The target was a lysozyme from Klebsiella.

Target sequence: MSPTTPSLSQQGLDFIKRTQGLALAPYRDESGLRVIGYGHVLNDYETFSHFTREVAETLLIIDLLQCQRELQQHLRIPLNQSQYDALVSLAFNCGPASPALNTILTHLNHQRFPEALTAWENIRNGRQQRHEECTIFKSRTD

Starting minibinder sequence: MEEFRRLIEEELERAARRRGVPPETLERAREIAEEAIEAIRELKSREERAEALAELKIRDRSNEMRIVMGALLMAMYELLRRRR

The predicted pose of the binder on its target:
Amino acid sequence: MSPTTPSLSQQGLDFIKRTQGLALAPYRDESGLRVIGYGHVLNDYETFSHFTREVAETLLIIDLLQCQRELQQHLRIPLNQSQYDALVSLAFNCGPASPALNTILTHLNHQRFPEALTAWENIRNGRQQRHEECTIFKSRTD
Amino acid sequence: MEEFRRLIEEELERAARRRGVPPETLERAREIAEEAIEAIRELKSREERAEALAELKIRDRSNEMRIVMGALLMAMYELLRRRR
């Protein structure tokens, strides 16, 4: 594990907030999953009826720190800030058990960046968001 | 903080009734809730509090912790709604 792995930047957080959108009350997505806040999928123990923006943001921060911790446990190569921000967005959308995320991480860990990006672009759920993530991942930020 | 504790207890009891949680699970959830309150009581920013809560949740994947996180967030919502 690289000691220089960044944490999610404000730009990365803002991207995730924009692309997820904000729901102050539960709704069902296209898959029938109940969602609240910035894309948080409700579990059986969560009885959330309504959020303020502040609570939604608190929950998003908690969710994203979990994503980052799980990435830190599996990512074996250093990434620059833009690469990392994009990967956090992907991990948040895919969830920890996603075969697609695991494939992408395997490619990244072997420094097979073109293969990782091809797998990333081919994810069918949220194709526009996946494309934007790939654009961010490829950008130069220095 | 006393109002926050009271609201958390109300949310824990609501969750226990709705989900049929055993008494020992509710008692353990109360212990976890106190640990979470103590972890955040001296923190000044929303971001710091979220970070502390995230660390607790990362370390403890139990259903009791899930119940507690739901209760904490609903208590935070109620306090913000009541703002005076």
């Amino acid at each position: 594990m690289s000691p220089t792995t960044p944490s999610l930047s404000q730009q990365g957080l803002d991207f995730i907030k924009r692309t997820q959108g904000l729901a102050l009350a539960p709704y069902r997505d296209e898959s029938g999953l109940r969602v609240i806040g910035y894309g948080h999928v409700l579990n059986d123990y969560e009885t959330f009826s309504h959020f303020t923006r502040e609570v939604a943001e608190t929950l998003l921060i908690i969710d994203l720190l979990q994503c980052q911790r799980e990435l830190q446990q599996h990512l074996r190569i250093p990434l620059n800030q833009s690469q990392y921000d994009a990967l956090v967005s992907l991990a948040f959308n895919c969830g920890p058990a996603s075969p697609a995320l695991n494939t992408i991480l395997t490619h990244l860990n072997h420094q097979r960046f073109p293969e990782a990006l091809t797998a990333w672009e081919n994810i069918r759920n949220g194709r526009q968001q996946r494309h934007e993530e790939c654009t961010i991942f490829k950008s130069r930020t220095d | 903080m006393e109002e926050f504790r009271r609201l958390i207890e109300e949310e824990l009891e609501r969750a226990a009734r709705r989900r049929g949680v055993p008494p020992e699970t509710l008692e353990r959830a109360r212990e976890i809730a106190e640990e979470a309150i103590e972890a955040i009581r001296e923190l000044k920013s929303r971001e710091e509090r979220a970070e502390a809560l995230a660390e607790l949740k990362i370390r403890d994947r139990s259903n009791e912790m899930r119940i507690v996180m739901g209760a904490l967030l609903m208590a935070m919502y109620e306090l913000l709604r009541r703002r005076r």

All structures and binding outcomes here are computed predictions, with no measured affinities behind them.

## Step 1: Position 70

The first edit was G to A at position 70, in binder helix 4, where glycine only grazed target F48. The modelled interface improved, and this design became the template, the basis for further edits. A70 rested against target Y45 and E46, although binder N63 lost its hydrogen bond to Y45. The methyl group probably filled a small gap, and alanine also suits a helix better than glycine.

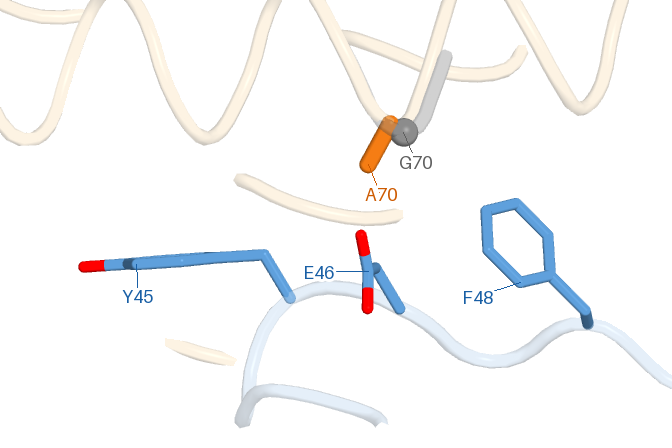
G to A at position 70, with the old residue gray, the new one orange, and target Y45, E46 and F48 blue. Here and below, any dashes link polar atoms that lie close in one sampled model; the discussion ignores those that don't recur across predictions.

## Step 2: Position 54

A to V at position 54 enlarged a helix 3 residue that lay against target I62 and L65. The variant was expected to be a much weaker binder. Valine also reached target Q66, but binder A50 lost target T58 and I61, and binder R46 lost its salt bridge to target E57. A branched side chain may have wedged the closely fitted helices apart.

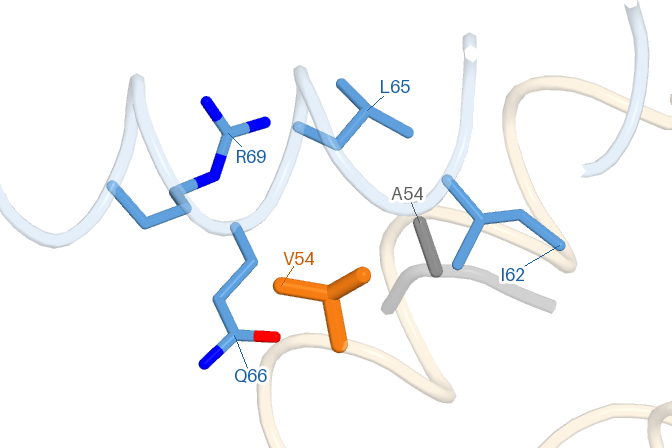
A to V at position 54, with target I62, L65, Q66 and R69.

## Step 3: Position 69

M to L at position 69, in helix 4, replaced a side chain touching target I62. The edit was predicted to be neutral and was not kept. Leucine found no steady partner, suggesting that the methionine contact was dispensable or offset by small gains nearby.

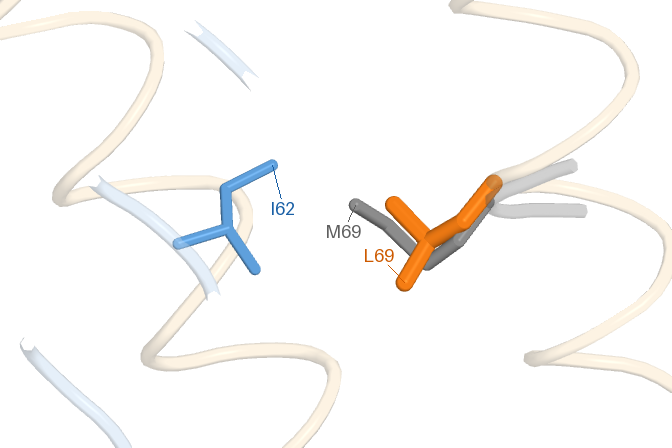
M to L at position 69, with target I62.

## Step 4: Positions 18 and 61

R to V at position 18, in helix 1, came with R to I at position 61, in a loop. R18 had touched target T47, and R61 had formed a salt bridge with target E70. The modelled interaction got much weaker. Neither new residue held a steady contact. Losing the charge pair was a plausible cause, but the two effects could not be separated.

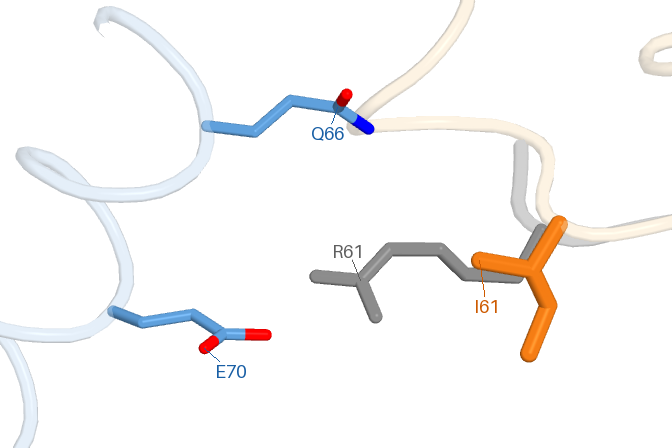
R to I at position 61, with target Q66 and E70.

## Step 5: Positions 19 and 47

This step combined R to H at position 19, in helix 1, with E to D at position 47, in helix 3. R19 had touched target D44 and Y45 and hydrogen-bonded to the D44 backbone, while E47 had skimmed target I61. The pair was computed to be neutral, so the template stood. Histidine preserved the hydrogen bond and the Y45 contact, and aspartate stayed marginal, which likely explained the tolerance.

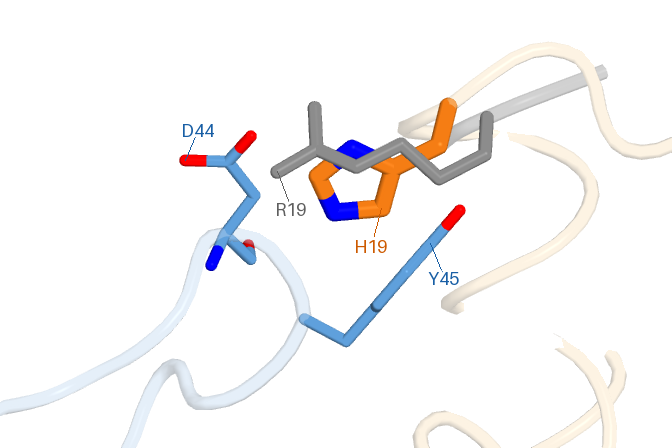
R to H at position 19, with target D44 and Y45.

## Step 6: Position 63

N to R at position 63 lengthened a helix 4 residue leaning on target Y45. The modelled interaction hardly changed, and asparagine stayed. Arginine added a hydrogen bond to Y45, perhaps worth little where water could compete for it.

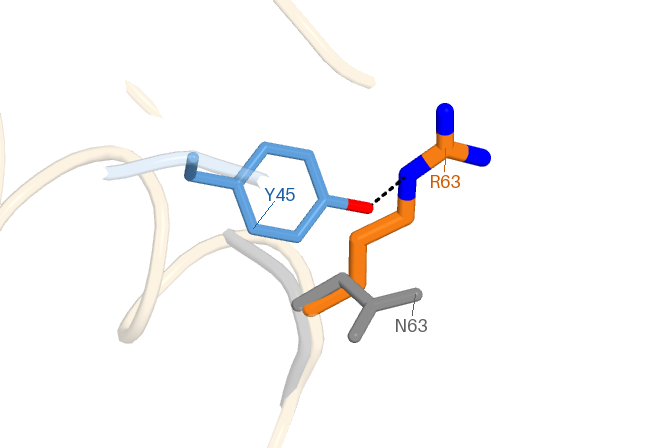
N to R at position 63, with target Y45.

## Step 7: Position 55

E to R at position 55, in helix 3, reversed a charge that was paired with target R69. The edit was predicted to be neutral and was set aside. Arginine made no steady contact, so this salt bridge apparently contributed little.

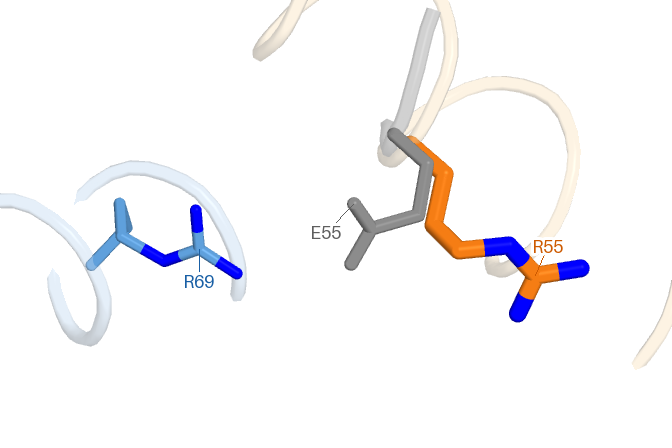
E to R at position 55, with target R69.

## Step 8: Position 77

Y to F at position 77 removed the hydroxyl from a helix 4 residue lying against target H50, F51 and T52. The modelled interface deteriorated sharply. Phenylalanine kept H50 and F51 but exchanged T52 for target V55. This suggested that the site preferred a polar group able to reach T52.

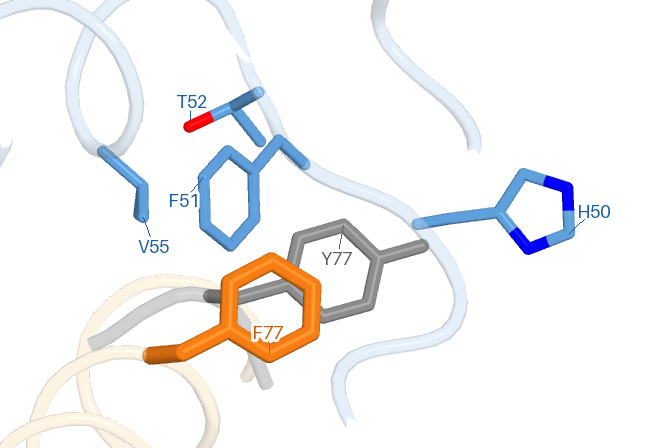
Y to F at position 77, with target H50, F51, T52 and V55.

## Step 9: Positions 66 and 77

Helix 4 received R to K at position 66 and Y to E at position 77. The arginine had touched target Y45, and the tyrosine target H50, F51 and T52. The result was expected to be a stronger binder and became the template.

K66 stayed on Y45. E77 kept the tyrosine's partners, added target F48 and V55, and hydrogen-bonded to both the backbone and side chain of T52. Binder R81 also met target H50. A carboxylate accepts hydrogen bonds well and may have anchored this target loop, although this step alone could not apportion the credit.

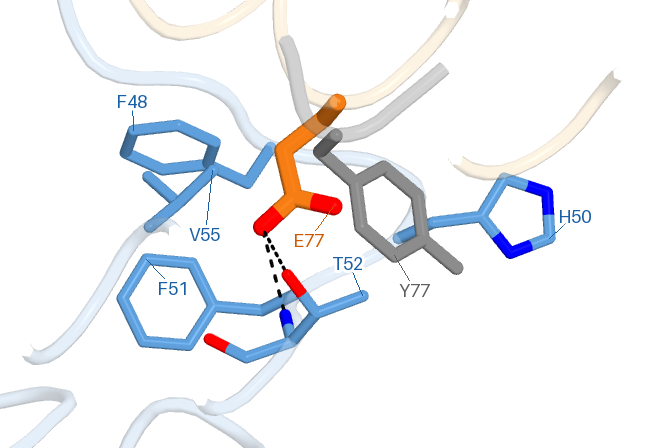
Y to E at position 77, with target F48, H50, F51, T52 and V55.

## Step 10: Position 50

A to L at position 50 added bulk where helix 3 met target T58 and I61. This was computed to be highly unfavorable. Leucine also reached target I62, but binder L53 lost that contact, and binder R46 lost its hold on target E54 and E57. As at binder position 54, there was probably too little room.

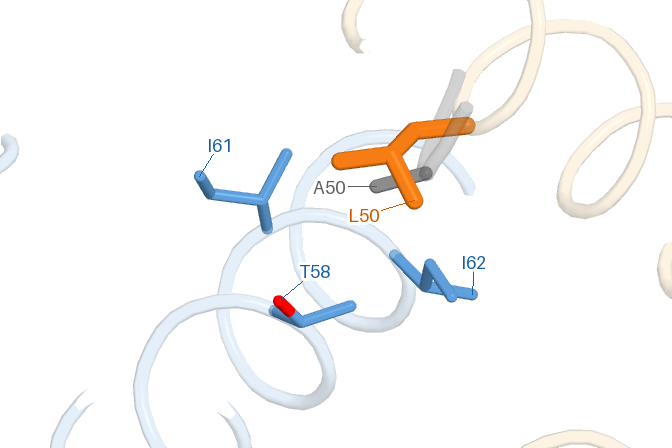
A to L at position 50, with target T58, I61 and I62.

## Step 11: Position 77

E to W at position 77 replaced the glutamate bonded to target T52. The modelled interaction got far weaker. Tryptophan hydrogen-bonded to the backbone of target H50 but lost T52 and F48, while binder L73 parted from target V55 and L59. The large ring likely both removed the polar anchor and disturbed the neighboring packing.

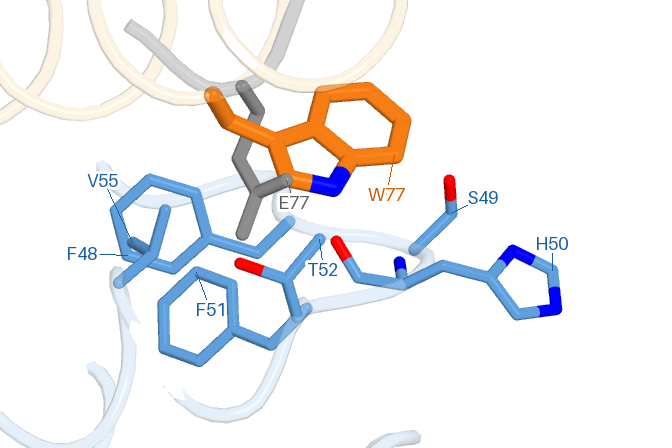
E to W at position 77, with target F48, S49, H50, F51, T52 and V55.

## Step 12: Position 63

N to L at position 63 altered a residue that now only brushed target Y45. The modelled interface was about as good as before, and the template remained. Leucine sat more fully against Y45, but as with arginine, extra contact here seemed to count for little.

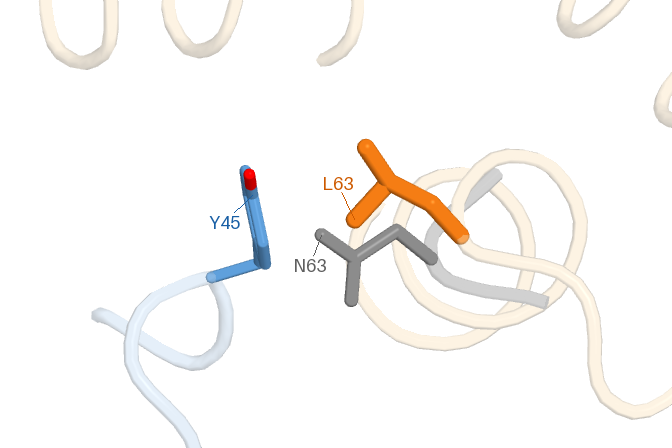
N to L at position 63, with target Y45.

## Step 13: Position 66

K to R at position 66 restored the original residue where lysine touched target Y45. The reversal was predicted to be neutral, and lysine was retained. Arginine made only glancing contact with target N43 and Y45. Because binder E77 was still present, this comparison pointed to the glutamate as the source of the gain in step 9.

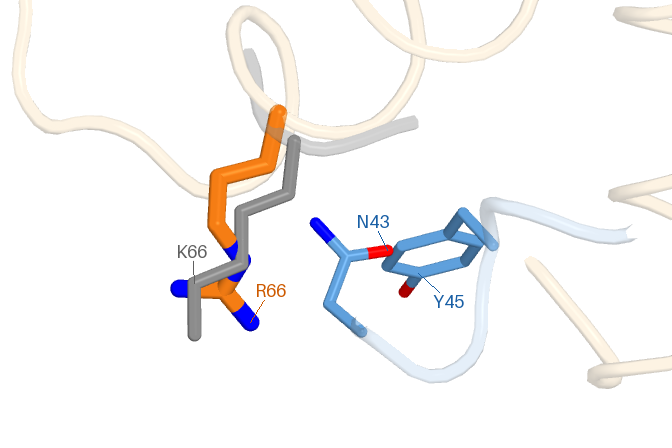
K to R at position 66, with target N43 and Y45.

## Step 14: Positions 47 and 50

Helix 3 received E to R at position 47 and A to Q at position 50. Both old residues had touched target I61, and A50 also T58. Together the edits were predicted to be strongly deleterious. R47 merely grazed target L65, Q50 kept only I61, and binder R46, L73 and E77 each lost some packing. Crowding at position 50 would fit step 10, though the charge reversal may have contributed.

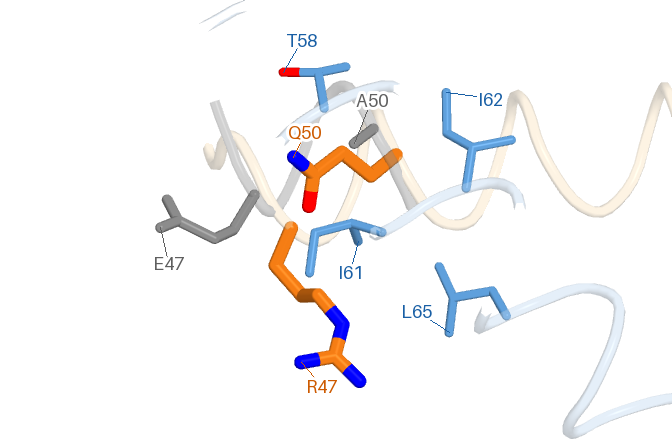
A to Q at position 50 and E to R at position 47, with target T58, I61, I62 and L65.

## Step 15: Position 58

I to K at position 58 put a charge where helix 3 pressed against target Q66 and R69. A much weaker binder was expected. Lysine kept only R69, and binder K57 also lost its packing against Q66. Repulsion from R69 and the loss of isoleucine's compact shape were both plausible causes.

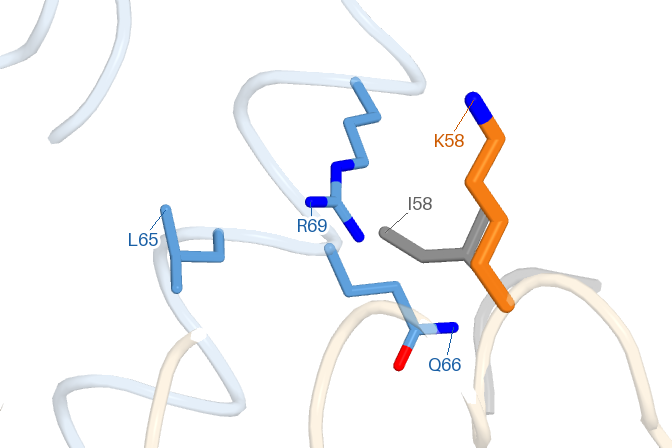
I to K at position 58, with target L65, Q66 and R69.

## Step 16: Positions 58 and 67

I to M at position 58, facing target Q66 and R69, was paired with I to L at position 67, in helix 4 against target Y45. The pair was computed to be unfavorable. Both residues kept their partners, so their own contacts did not explain the result. Binder L73 lost target V55 and L59, and binder M74 lost target T47, hinting at a shift of helix 4.

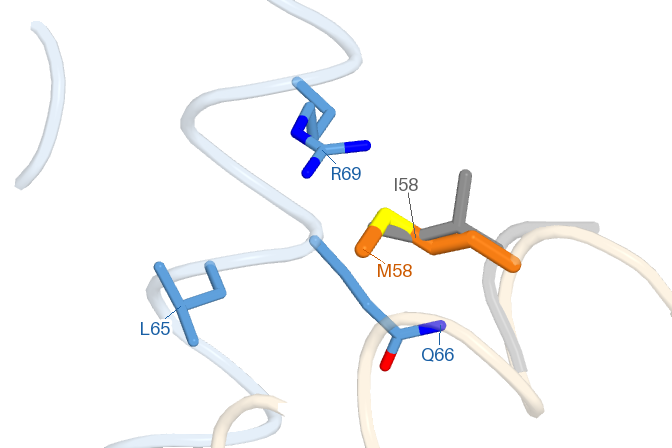
I to M at position 58, with target L65, Q66 and R69.

## Step 17: Position 81

R to E at position 81 reversed the charge of a helix 4 residue resting on target H50. The modelled interaction stayed about the same, and the edit was dropped. Glutamate scarcely reached H50, suggesting that this contact was peripheral.

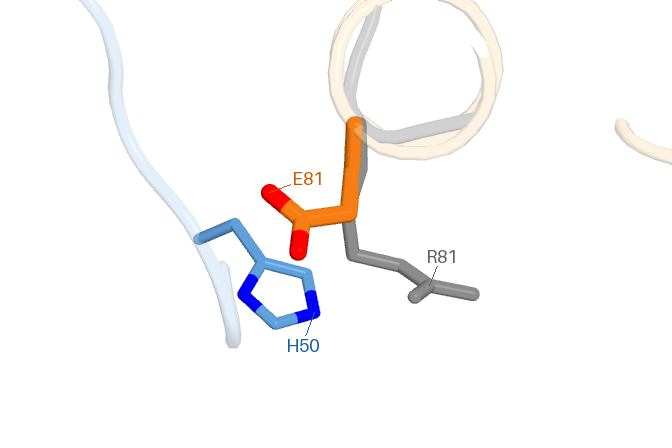
R to E at position 81, with target H50.

## What the predictions favored

The best design came from step 9 and carried G to A at position 70, R to K at position 66 and Y to E at position 77. It was expected to be a far stronger binder than the starting design.

Final sequence: MEEFRRLIEEELERAARRRGVPPETLERAREIAEEAIEAIRELKSREERAEALAELKIRDRSNEMKIVMAALLMAMEELLRRRR

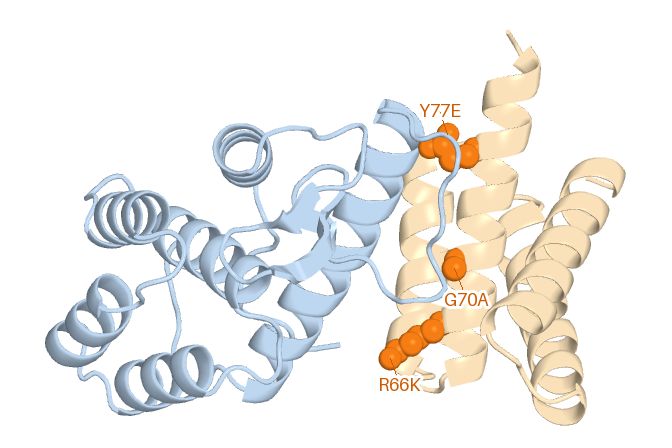
The final complex, with the target pale blue, the binder pale orange and the side chains that differ from the start as orange spheres.

On binder helix 4, the predictions favored alanine over glycine at position 70, against target Y45 and E46, and glutamate at 77, hydrogen-bonded to target T52. Between them, nonpolar L73 and M74, never edited, covered the patch around target F48. On binder helix 3, they favored small side chains at 50 and 54 and isoleucine at 58, fitted closely along the target helix from T58 to R69.

Binder positions 19, 55, 63, 66, 69 and 81 tolerated the replacements tried. The predictions argued against bulk at 50 or 54, lysine at 58, phenylalanine or tryptophan at 77, and exchanging the arginines at both 18 and 61 for nonpolar residues.